# A nanobody against a SnoaL-like protein, edit by edit

Our target was a SnoaL-like protein from Actinomycetes: MTHSTPQITELPKAVTAFLASDATTSPQTTAELFTEQAVVVDDGHTYRGRAAILDWRSGAARAFSYTKTLTSAQQLGAVIEVTERLEGDFPGGRVDLRSSFTLGRNGLIESLTIAAAD

Our binder began as this nanobody: QVQLVESGGGMVQPGGSLRLSCAASGFTFSSPRMSWVRRAPGKGPEWVSSIYPRSGNTLYADSVKGRFTISRDNAKNTLYLQMNSLKPEDTALYYCAKLNVVFGQILLDWGQGTQVTVSS

Folding the sequences together gives this model.
């Protein structure tokens, strides 16, 4: 059982693009980072295929003001795991997010799971 | 399908107490960070308190420390806020909130709120 691994220094292009997305990034541009059959699991809710992922991205609620800091990135077999710290004016003022990616065809994201690391 | 229903608000005099409840359904209650948020007249939302799912650790805004206590009963899917030594500035609509994070954005699920009014 592995409890930690060294941080990787380079992330796949689609992963980097996803992590760099912000309020100015179009939902369509974001959806195109995924394969056509990709699956996103967010807080236990599943979104299958680009159309559902586009709806998921487009339906995001009002943003709070916050900063995002990449705190770790590591590869665990076929899974790339990234942790980001968000700090801002939302309830609790701080949350760590864990995102787990796998890649598919043409270097696009095949699966993504996002959860708070509480 | 997430439902959060707040109750227990009312009118009280300064120095009084109230206990708010939030009945939750449509998700695994024990898993997310749960919070109380309030909106006073003419102001935006203000975070009041949070309780972490695994550790049970609690956090409070400075304005309520020592007076308010957040707790939860995972068997009843219910979040509580015990409010003591109430002040007029605690007057607000109080919401139970489930924090979600989607694609780098912070989202809240919250209910309709329960009104707390502190006045003589």
């Amino acid at each position: 059982m592995t409890h930690s691994t060294p941080q990787i220094t380079e992330l796949p292009k689609a992963v980097t693009a996803f992590l760099a997305s912000d309020a100015t990034t179009s939902p369509q541009t974001t959806a195109e980072l995924f394969t056509e059959q990709a699956v996103v699991v967010d807080d236990g809710h599943t979104y299958r295929g680009r159309a559902a992922i586009l709806d998921w991205r487009s339906g995001a609620a009002r943003a709070f003001s916050y900063t995002k800091t990449l705190t770790s990135a590591q590869q665990l077999g076929a899974v790339i795991e990234v942790t980001e710290r968000l700090e801002g004016d939302f309830p609790g003022g701080r949350v760590d997010l864990r995102s787990s990616f796998t890649l598919g065809r043409n270097g696009l994201i095949e699966s993504l799971t996002i959860a708070a690391a509480d | 399908q997430v439902q959060l229903v707040e109750s227990g608000g009312g009118m009280v005099q300064p120095g009084g107490s109230l206990r708010l409840s939030c009945a939750a359904s449509g998700f695994t209650f024990s898993s997310p960070r749960m919070s109380w948020v309030r909106r006073a007249p003419g102001k935006g939302p203000e975070w009041v308190s949070s309780i972490y799912p695994r550790s049970g650790n609690t956090l409070y805004a400075d304005s309520v420390k020592g007076r308010f206590t957040i707790s939860r009963d995972n068997a009843k899917n219910t979040l509580y806020l015990q409010m003591n030594s109430l002040k007029p500035e605690d007057t607000a609509l109080y919401y139970c909130a489930k924090l979600n994070v989607v694609f780098g954005q912070i989202l809240l699920d919250w209910g309709q709120g329960t009104q707390v009014t502190v006045s003589s």

Residues are numbered sequentially along each chain, with no antibody numbering scheme. On the target, the site took in strands carrying Asp42, Tyr66, Leu86, Val95 and Leu97, a helix bearing Trp56 and Arg57, and loops holding Asp43, Ala61, Phe64, Phe90, Pro91 and Asp118.

All structures and binding outcomes here were computed, with nothing measured. The starting nanobody, our first working design, could not be placed reliably on the target.

## 1. K98N/L99M

K98N/L99M probably left the binder holding the target less tightly, the prediction said. Both positions lay at the start of CDR3, the binder's third binding loop. With no dependable pose before or after, contacts could not explain the loss, and we kept the starting design.

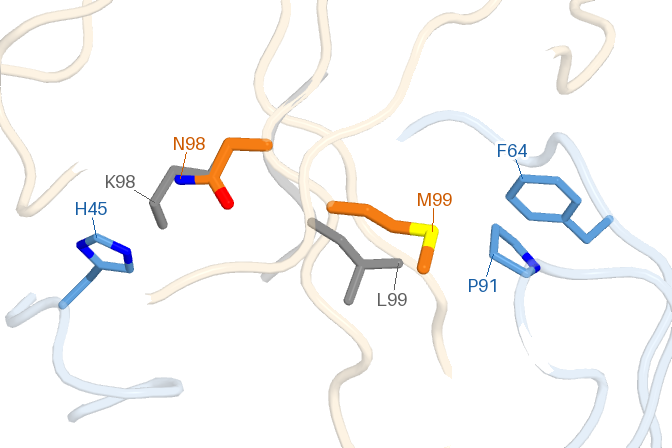
K98N/L99M near target His45, Phe64 and Pro91, with the old binder laid onto the new pose, old side chains gray, new ones orange and target residues blue. Each close-up shows one of several predicted models, with close polar atoms joined by dashes; a bond that most other predictions lack is treated as absent in the text.

## 2. L99H

The L99H variant was expected to bind less avidly than the working design. This time only the leucine changed, to a more polar ring. The pose remained uncertain, so no particular contact could be blamed, and the binder kept Leu99.

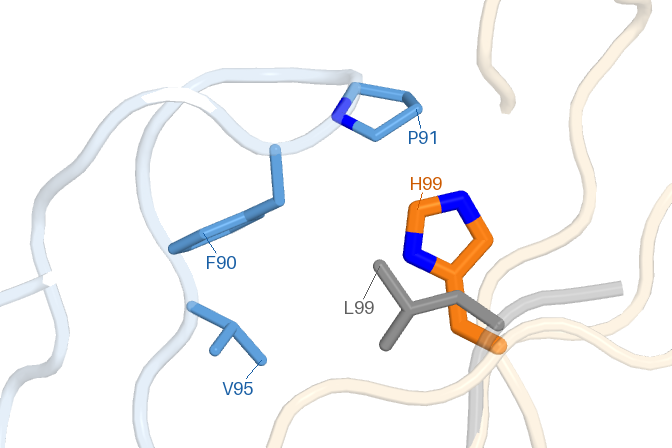
L99H with target Phe90, Pro91 and Val95.

## 3. G104H

For G104H, predicted binding moved in no clear direction. The CDR3 histidine did find a defined place, against target Phe18 and Leu19, hydrogen-bonding to target Lys68 and, through its backbone, to target Tyr66. Those plausible contacts brought no overall advantage, and the edit was not carried forward.

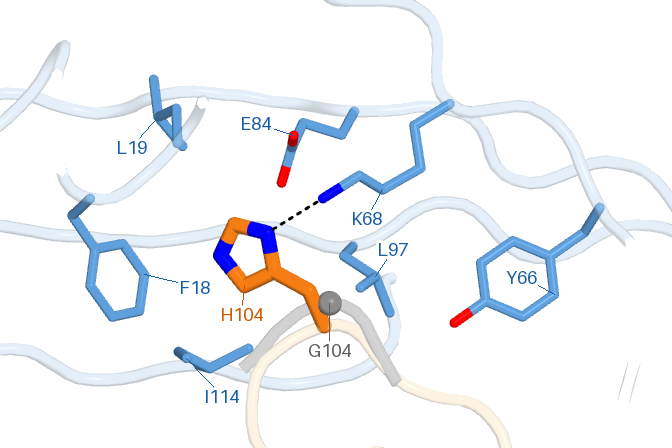
G104H among target Phe18, Leu19, Tyr66 and Lys68.

## 4. L108F

Now, when it came to L108F, predicted binding got far better. The previously unsettled binder took a definite pose, with its CDR3 phenylalanine against target Phe64, Phe90 and Pro91. Aromatic rings pack well against one another and against proline, so this patch presumably suited a broad, flat side chain better than a branched one. This variant became the working design.

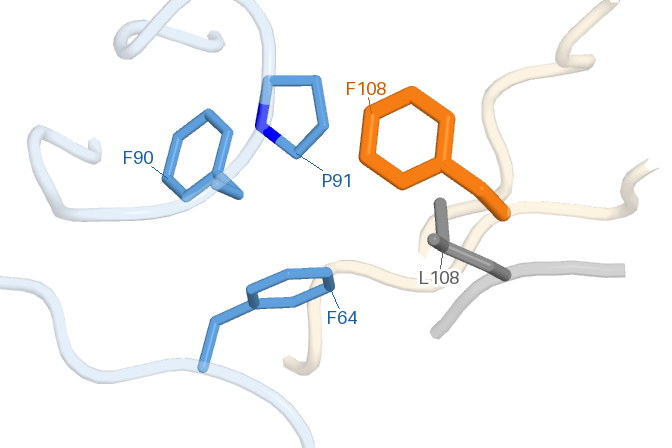
L108F beside target Phe64, Phe90 and Pro91.

## 5. L99R

L99R probably loosened the binder's grip a great deal, going by the model. Binder Leu99 had rested on target Val95, and with arginine there was no longer a trustworthy pose. The likely trouble was a long, charged side chain at a hydrophobic contact. We kept the leucine.

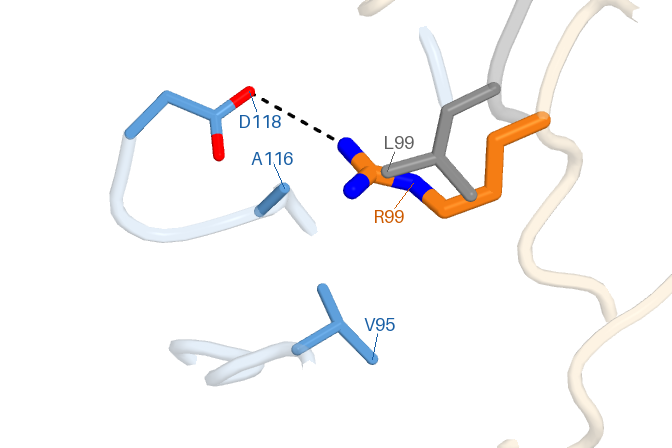
L99R with target Val95, Ala116 and Asp118.

## 6. G104Y

The G104Y variant was expected to bind about as well as the working design. Binder Gly104 had only grazed the target, whereas tyrosine lay against target Phe18, Lys68, Glu84, Leu86 and Leu97, with a hydrogen bond to that glutamate and a backbone bond to target Tyr66.

However, binder Gln105 traded its own bond to target Tyr66 for contacts with target Ala60 and Ala61, and binder Arg54 approached the like-charged target Arg98. Gains and costs may have cancelled, and glycine stayed.

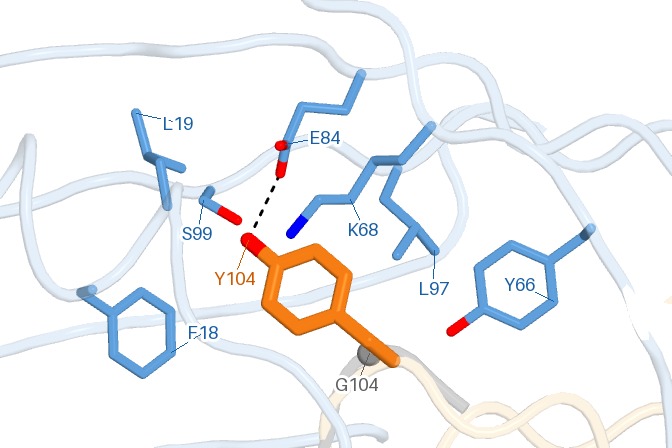
G104Y among target Phe18, Tyr66, Lys68, Glu84 and Leu97.

## 7. R33L

For R33L, the direction of predicted binding was steeply downward. Binder Arg33, in CDR1, had formed a salt bridge with target Asp118 and a hydrogen bond to the backbone of target Arg94. A leucine side chain can do neither, which may be why the pose became uncertain. Arginine was retained.

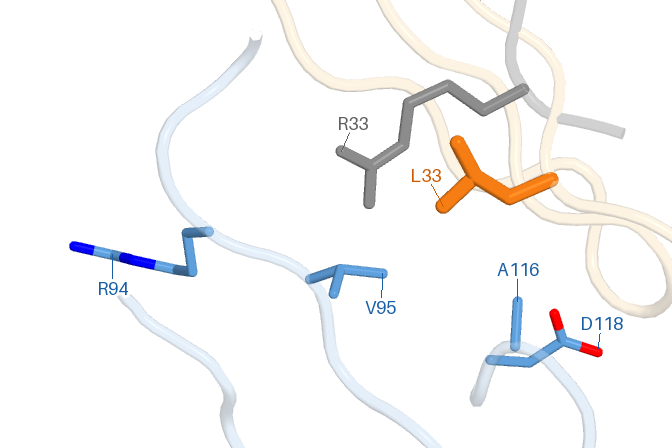
R33L near target Arg94, Val95 and Asp118.

## 8. V101K/F108Y

When it came to V101K/F108Y, modelled binding got far worse. Binder Val101 had leaned on target Leu97, and binder Phe108 on the aromatic patch around target Phe90. Both edits brought polar groups to hydrophobic contacts, and no reliable pose remained. This variant alone could not apportion the blame, and neither edit was kept.

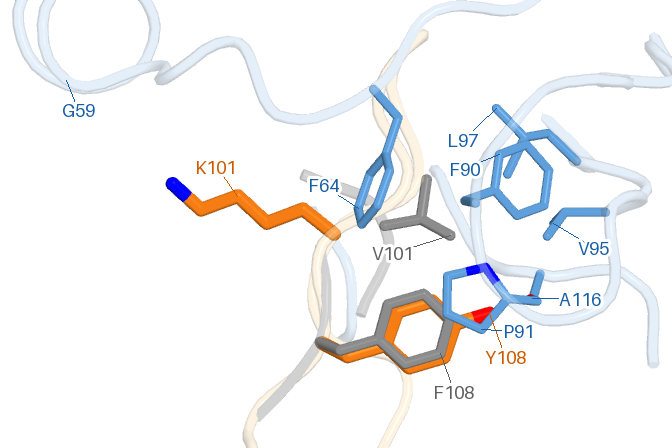
V101K/F108Y laid onto the earlier design's pose, with target Phe64, Phe90, Pro91 and Leu97.

## 9. F103G/Q105G

F103G/Q105G probably tightened binding, according to the prediction. In CDR3, position 103 gave up its packing against target Trp56, Arg57 and Ala60, but kept its backbone hydrogen bond to target Asp42 and added one to target Arg57. Binder position 105 lost its bond to target Tyr66.

Nearby, binder Val102 gained a backbone-to-backbone bond with target Ala61, while binder Ile106 left target Leu86. Glycine's flexibility may have let the main chain settle more favorably, though neither edit could be credited alone. Both entered the working design.

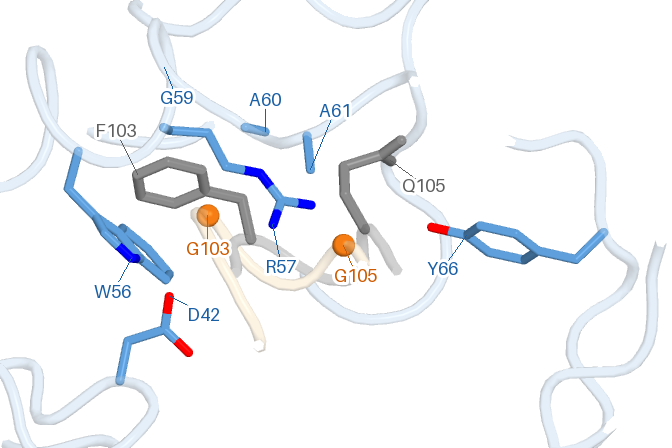
F103G/Q105G with target Asp42, Trp56, Arg57, Ala61 and Tyr66.

## 10. R33E

The R33E variant was expected to bind less avidly than the working design. The arginine's links to target Asp118 and Arg94 disappeared, and glutamate merely brushed target Val95 and Ala116. The binder's CDR2 also rearranged its contacts with target Asp118. As with leucine, losing the salt bridge and hydrogen bond was the likely cost, so binder Arg33 stayed.

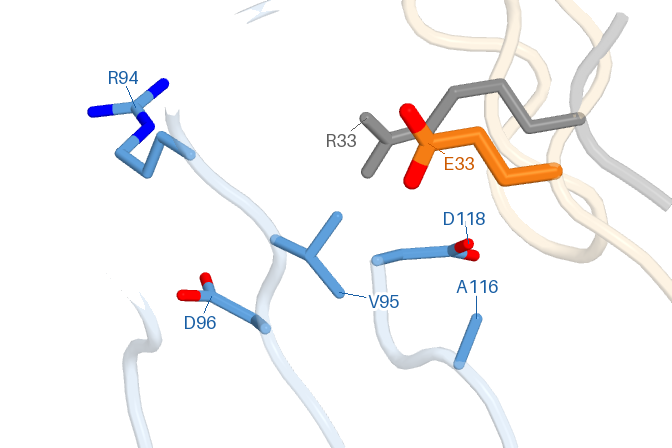
R33E near target Arg94, Val95, Ala116 and Asp118.

## 11. P53H/G104N

For P53H/G104N, computed binding headed sharply downward. Binder Pro53, in CDR2, had sat against target Asp118, and the backbone of binder Gly104 had by now been hydrogen-bonded to target Asp42. The variant could not be placed with confidence. Proline and glycine both shape loops in unusual ways, so either replacement might have been responsible. Both were dropped.

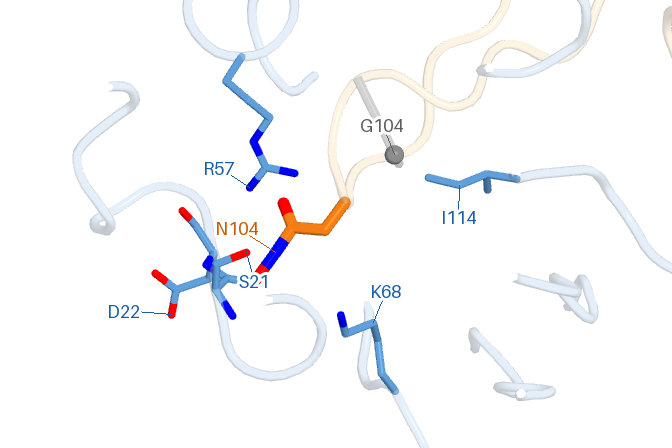
The G104N edit with target Ser21, Asp22, Arg57 and Lys68.

## 12. G103W

Now, with G103W, predicted binding got worse. Tryptophan packed against target Phe18, Trp56 and Arg57 and preserved the backbone bond to target Asp42. But the backbone bond to target Arg57 went, as did the one between binder Val102 and target Ala61. The extra packing apparently did not repay the disturbance to the main chain, and we kept glycine.

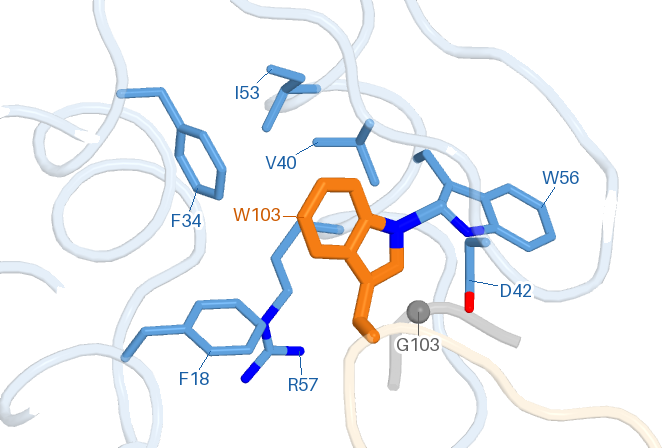
G103W among target Phe18, Asp42, Trp56 and Arg57.

## 13. N100L

N100L probably left binding about as tight as before, by the model's estimate. Asparagine and leucine alike only skimmed target Asp43, suggesting that this CDR3 side chain contributed little directly. Elsewhere, binder Ile106 gained packing on target Leu86 and Leu97, while binder Arg54 lost its bond to the backbone of target Asp118. The working design was unchanged.

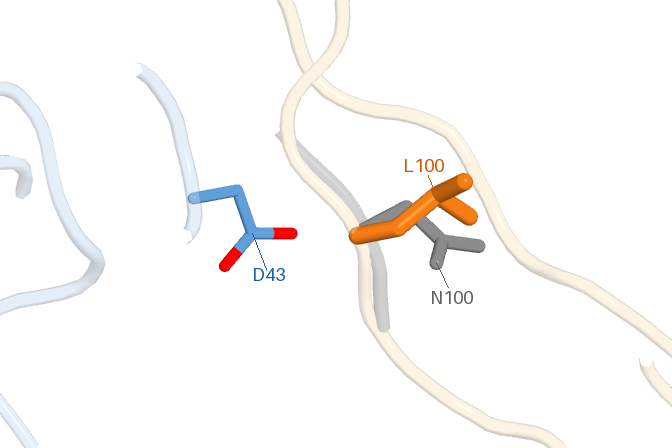
N100L beside target Asp43.

## 14. G104Y/L107W

The G104Y/L107W variant was expected to bind far less avidly than the working design. Binder Gly104 had bonded to target Asp42, and binder Leu107 had lightly touched target Ala61, Ala63 and Phe64. With both large rings in CDR3, no convincing pose emerged. The tyrosine had been tolerated earlier, but before its neighbors became glycines, so we could not simply blame the tryptophan. Neither edit was kept.

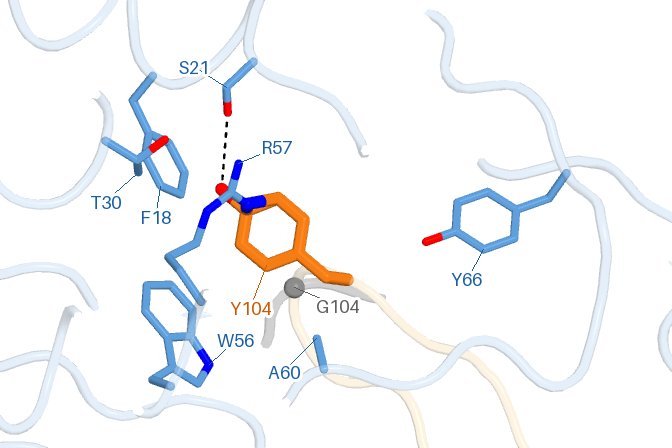
The G104Y edit with target Phe18, Trp56, Arg57 and Tyr66.

## 15. V101K

For V101K, the predicted direction was strongly downward. Binder Val101 had fitted against target Asp43 and Leu97, its backbone hydrogen-bonded to the aspartate. Despite that nearby negative charge, lysine left the pose unresolved, perhaps being too long and polar for the space. Valine stayed. This edit might therefore have accounted for variant 8, leaving the effect of F108Y unknown.

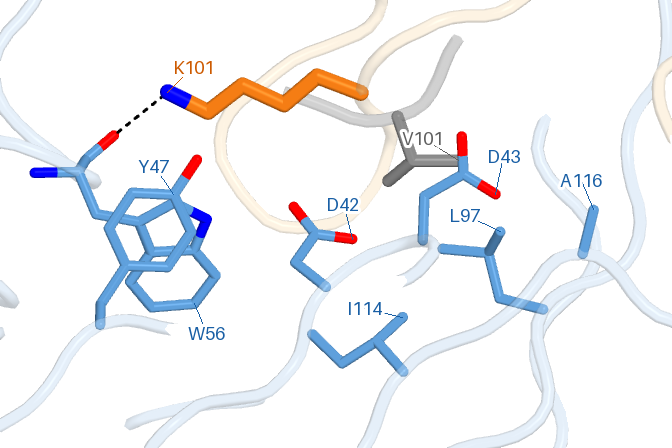
V101K near target Asp42, Asp43 and Leu97.

## 16. V101T

When it came to V101T, computed binding got worse. Threonine, close to valine in shape, still met target Leu97 and made a hydrogen bond to target Asp42, but lost the packing and backbone bond with target Asp43. Binder Lys98 gained a salt bridge to that residue instead. A hydroxyl is costly to strip of water, and the new polar contacts may not have covered that cost. We kept valine.

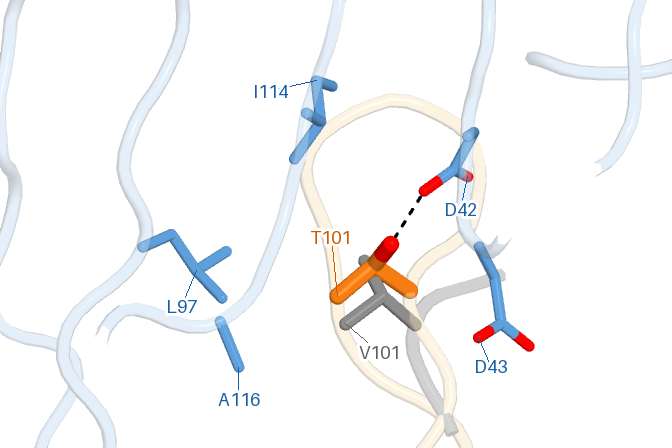
V101T with target Asp42, Asp43 and Leu97.

## 17. L107D

L107D probably made the binder hold the target far more tightly, the prediction said. Leucine had made only glancing contact with target Ala61, Ala63 and Phe64. Aspartate settled against the first of these, while binder Ile106 lost its packing on target Phe64.

These contacts did not explain so large a gain. One possibility was that a partly exposed CDR3 position suited a small, well-hydrated side chain. The edit joined the working design.

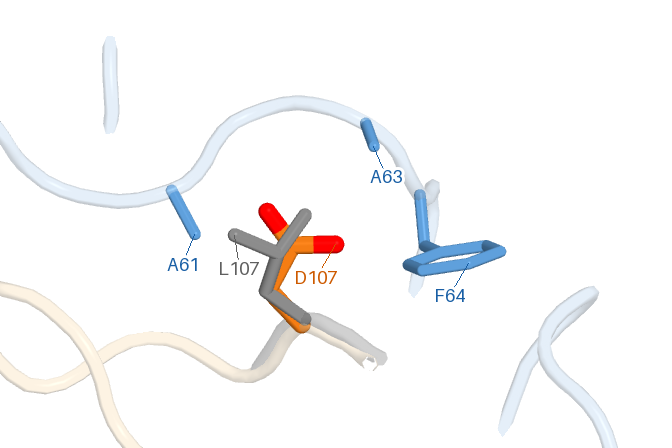
L107D beside target Ala61, Ala63 and Phe64.

## 18. R33F/V101H

The R33F/V101H variant was expected to bind much less avidly than the working design. Phenylalanine reached target Val95 but forfeited the arginine's bonds to target Arg94 and Asp118. Histidine kept the valine's contacts, adding a hydrogen bond to target Asp42 and packing on target Leu97 and Ile114.

Meanwhile, binder Pro53 and Arg54 let go of target Asp118, and binder Gly104 lost its bond to target Asp42. The losses plausibly outweighed the additions, although the two edits could not be separated. Neither was kept.

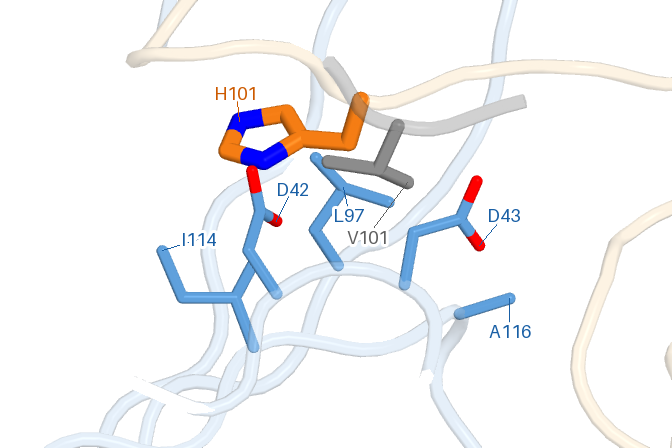
The V101H edit among target Asp42, Asp43, Leu97 and Ile114.

## What this target wants from a binder

The best design carried F103G/Q105G/L107D/L108F and was predicted to bind far better than the start, in a well-defined pose. Its sequence was: QVQLVESGGGMVQPGGSLRLSCAASGFTFSSPRMSWVRRAPGKGPEWVSSIYPRSGNTLYADSVKGRFTISRDNAKNTLYLQMNSLKPEDTALYYCAKLNVVGGGIDFDWGQGTQVTVSS

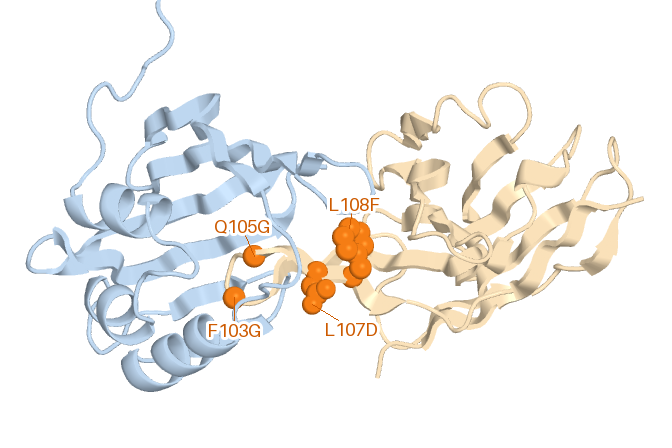
The whole final complex, with the target pale blue, the binder pale orange and side chains that differ from the start as orange spheres.

So, what did the predictions favor? First came hydrophobic packing, with an aromatic ring at binder position 108 against target Phe64, Phe90 and Pro91. The binder's framework residues Val37, Trp47 and Trp110 gathered around the same proline. Alongside, binder Leu99 covered target Val95, and binder Ile106 met target Tyr66, Leu86, Phe90 and Val95.

Second, they favored arginine at binder position 33, linking target Asp118 and the backbone of target Arg94, with CDR2 also leaning on that aspartate.

Third, they favored a compact CDR3 tip that bonded through its backbone to target Asp42, Asp43, Arg57 and Ala61. In the binder, that meant a small, nonpolar valine at 101 and glycines at 103 through 105. Just beyond, aspartate was much preferred to leucine at 107.

The predictions argued against replacing binder Arg33, putting polar or charged side chains at binder positions 99 and 101, and adding bulk at 103. Larger residues at binder position 104 at best broke even, even when they touched much more of the target.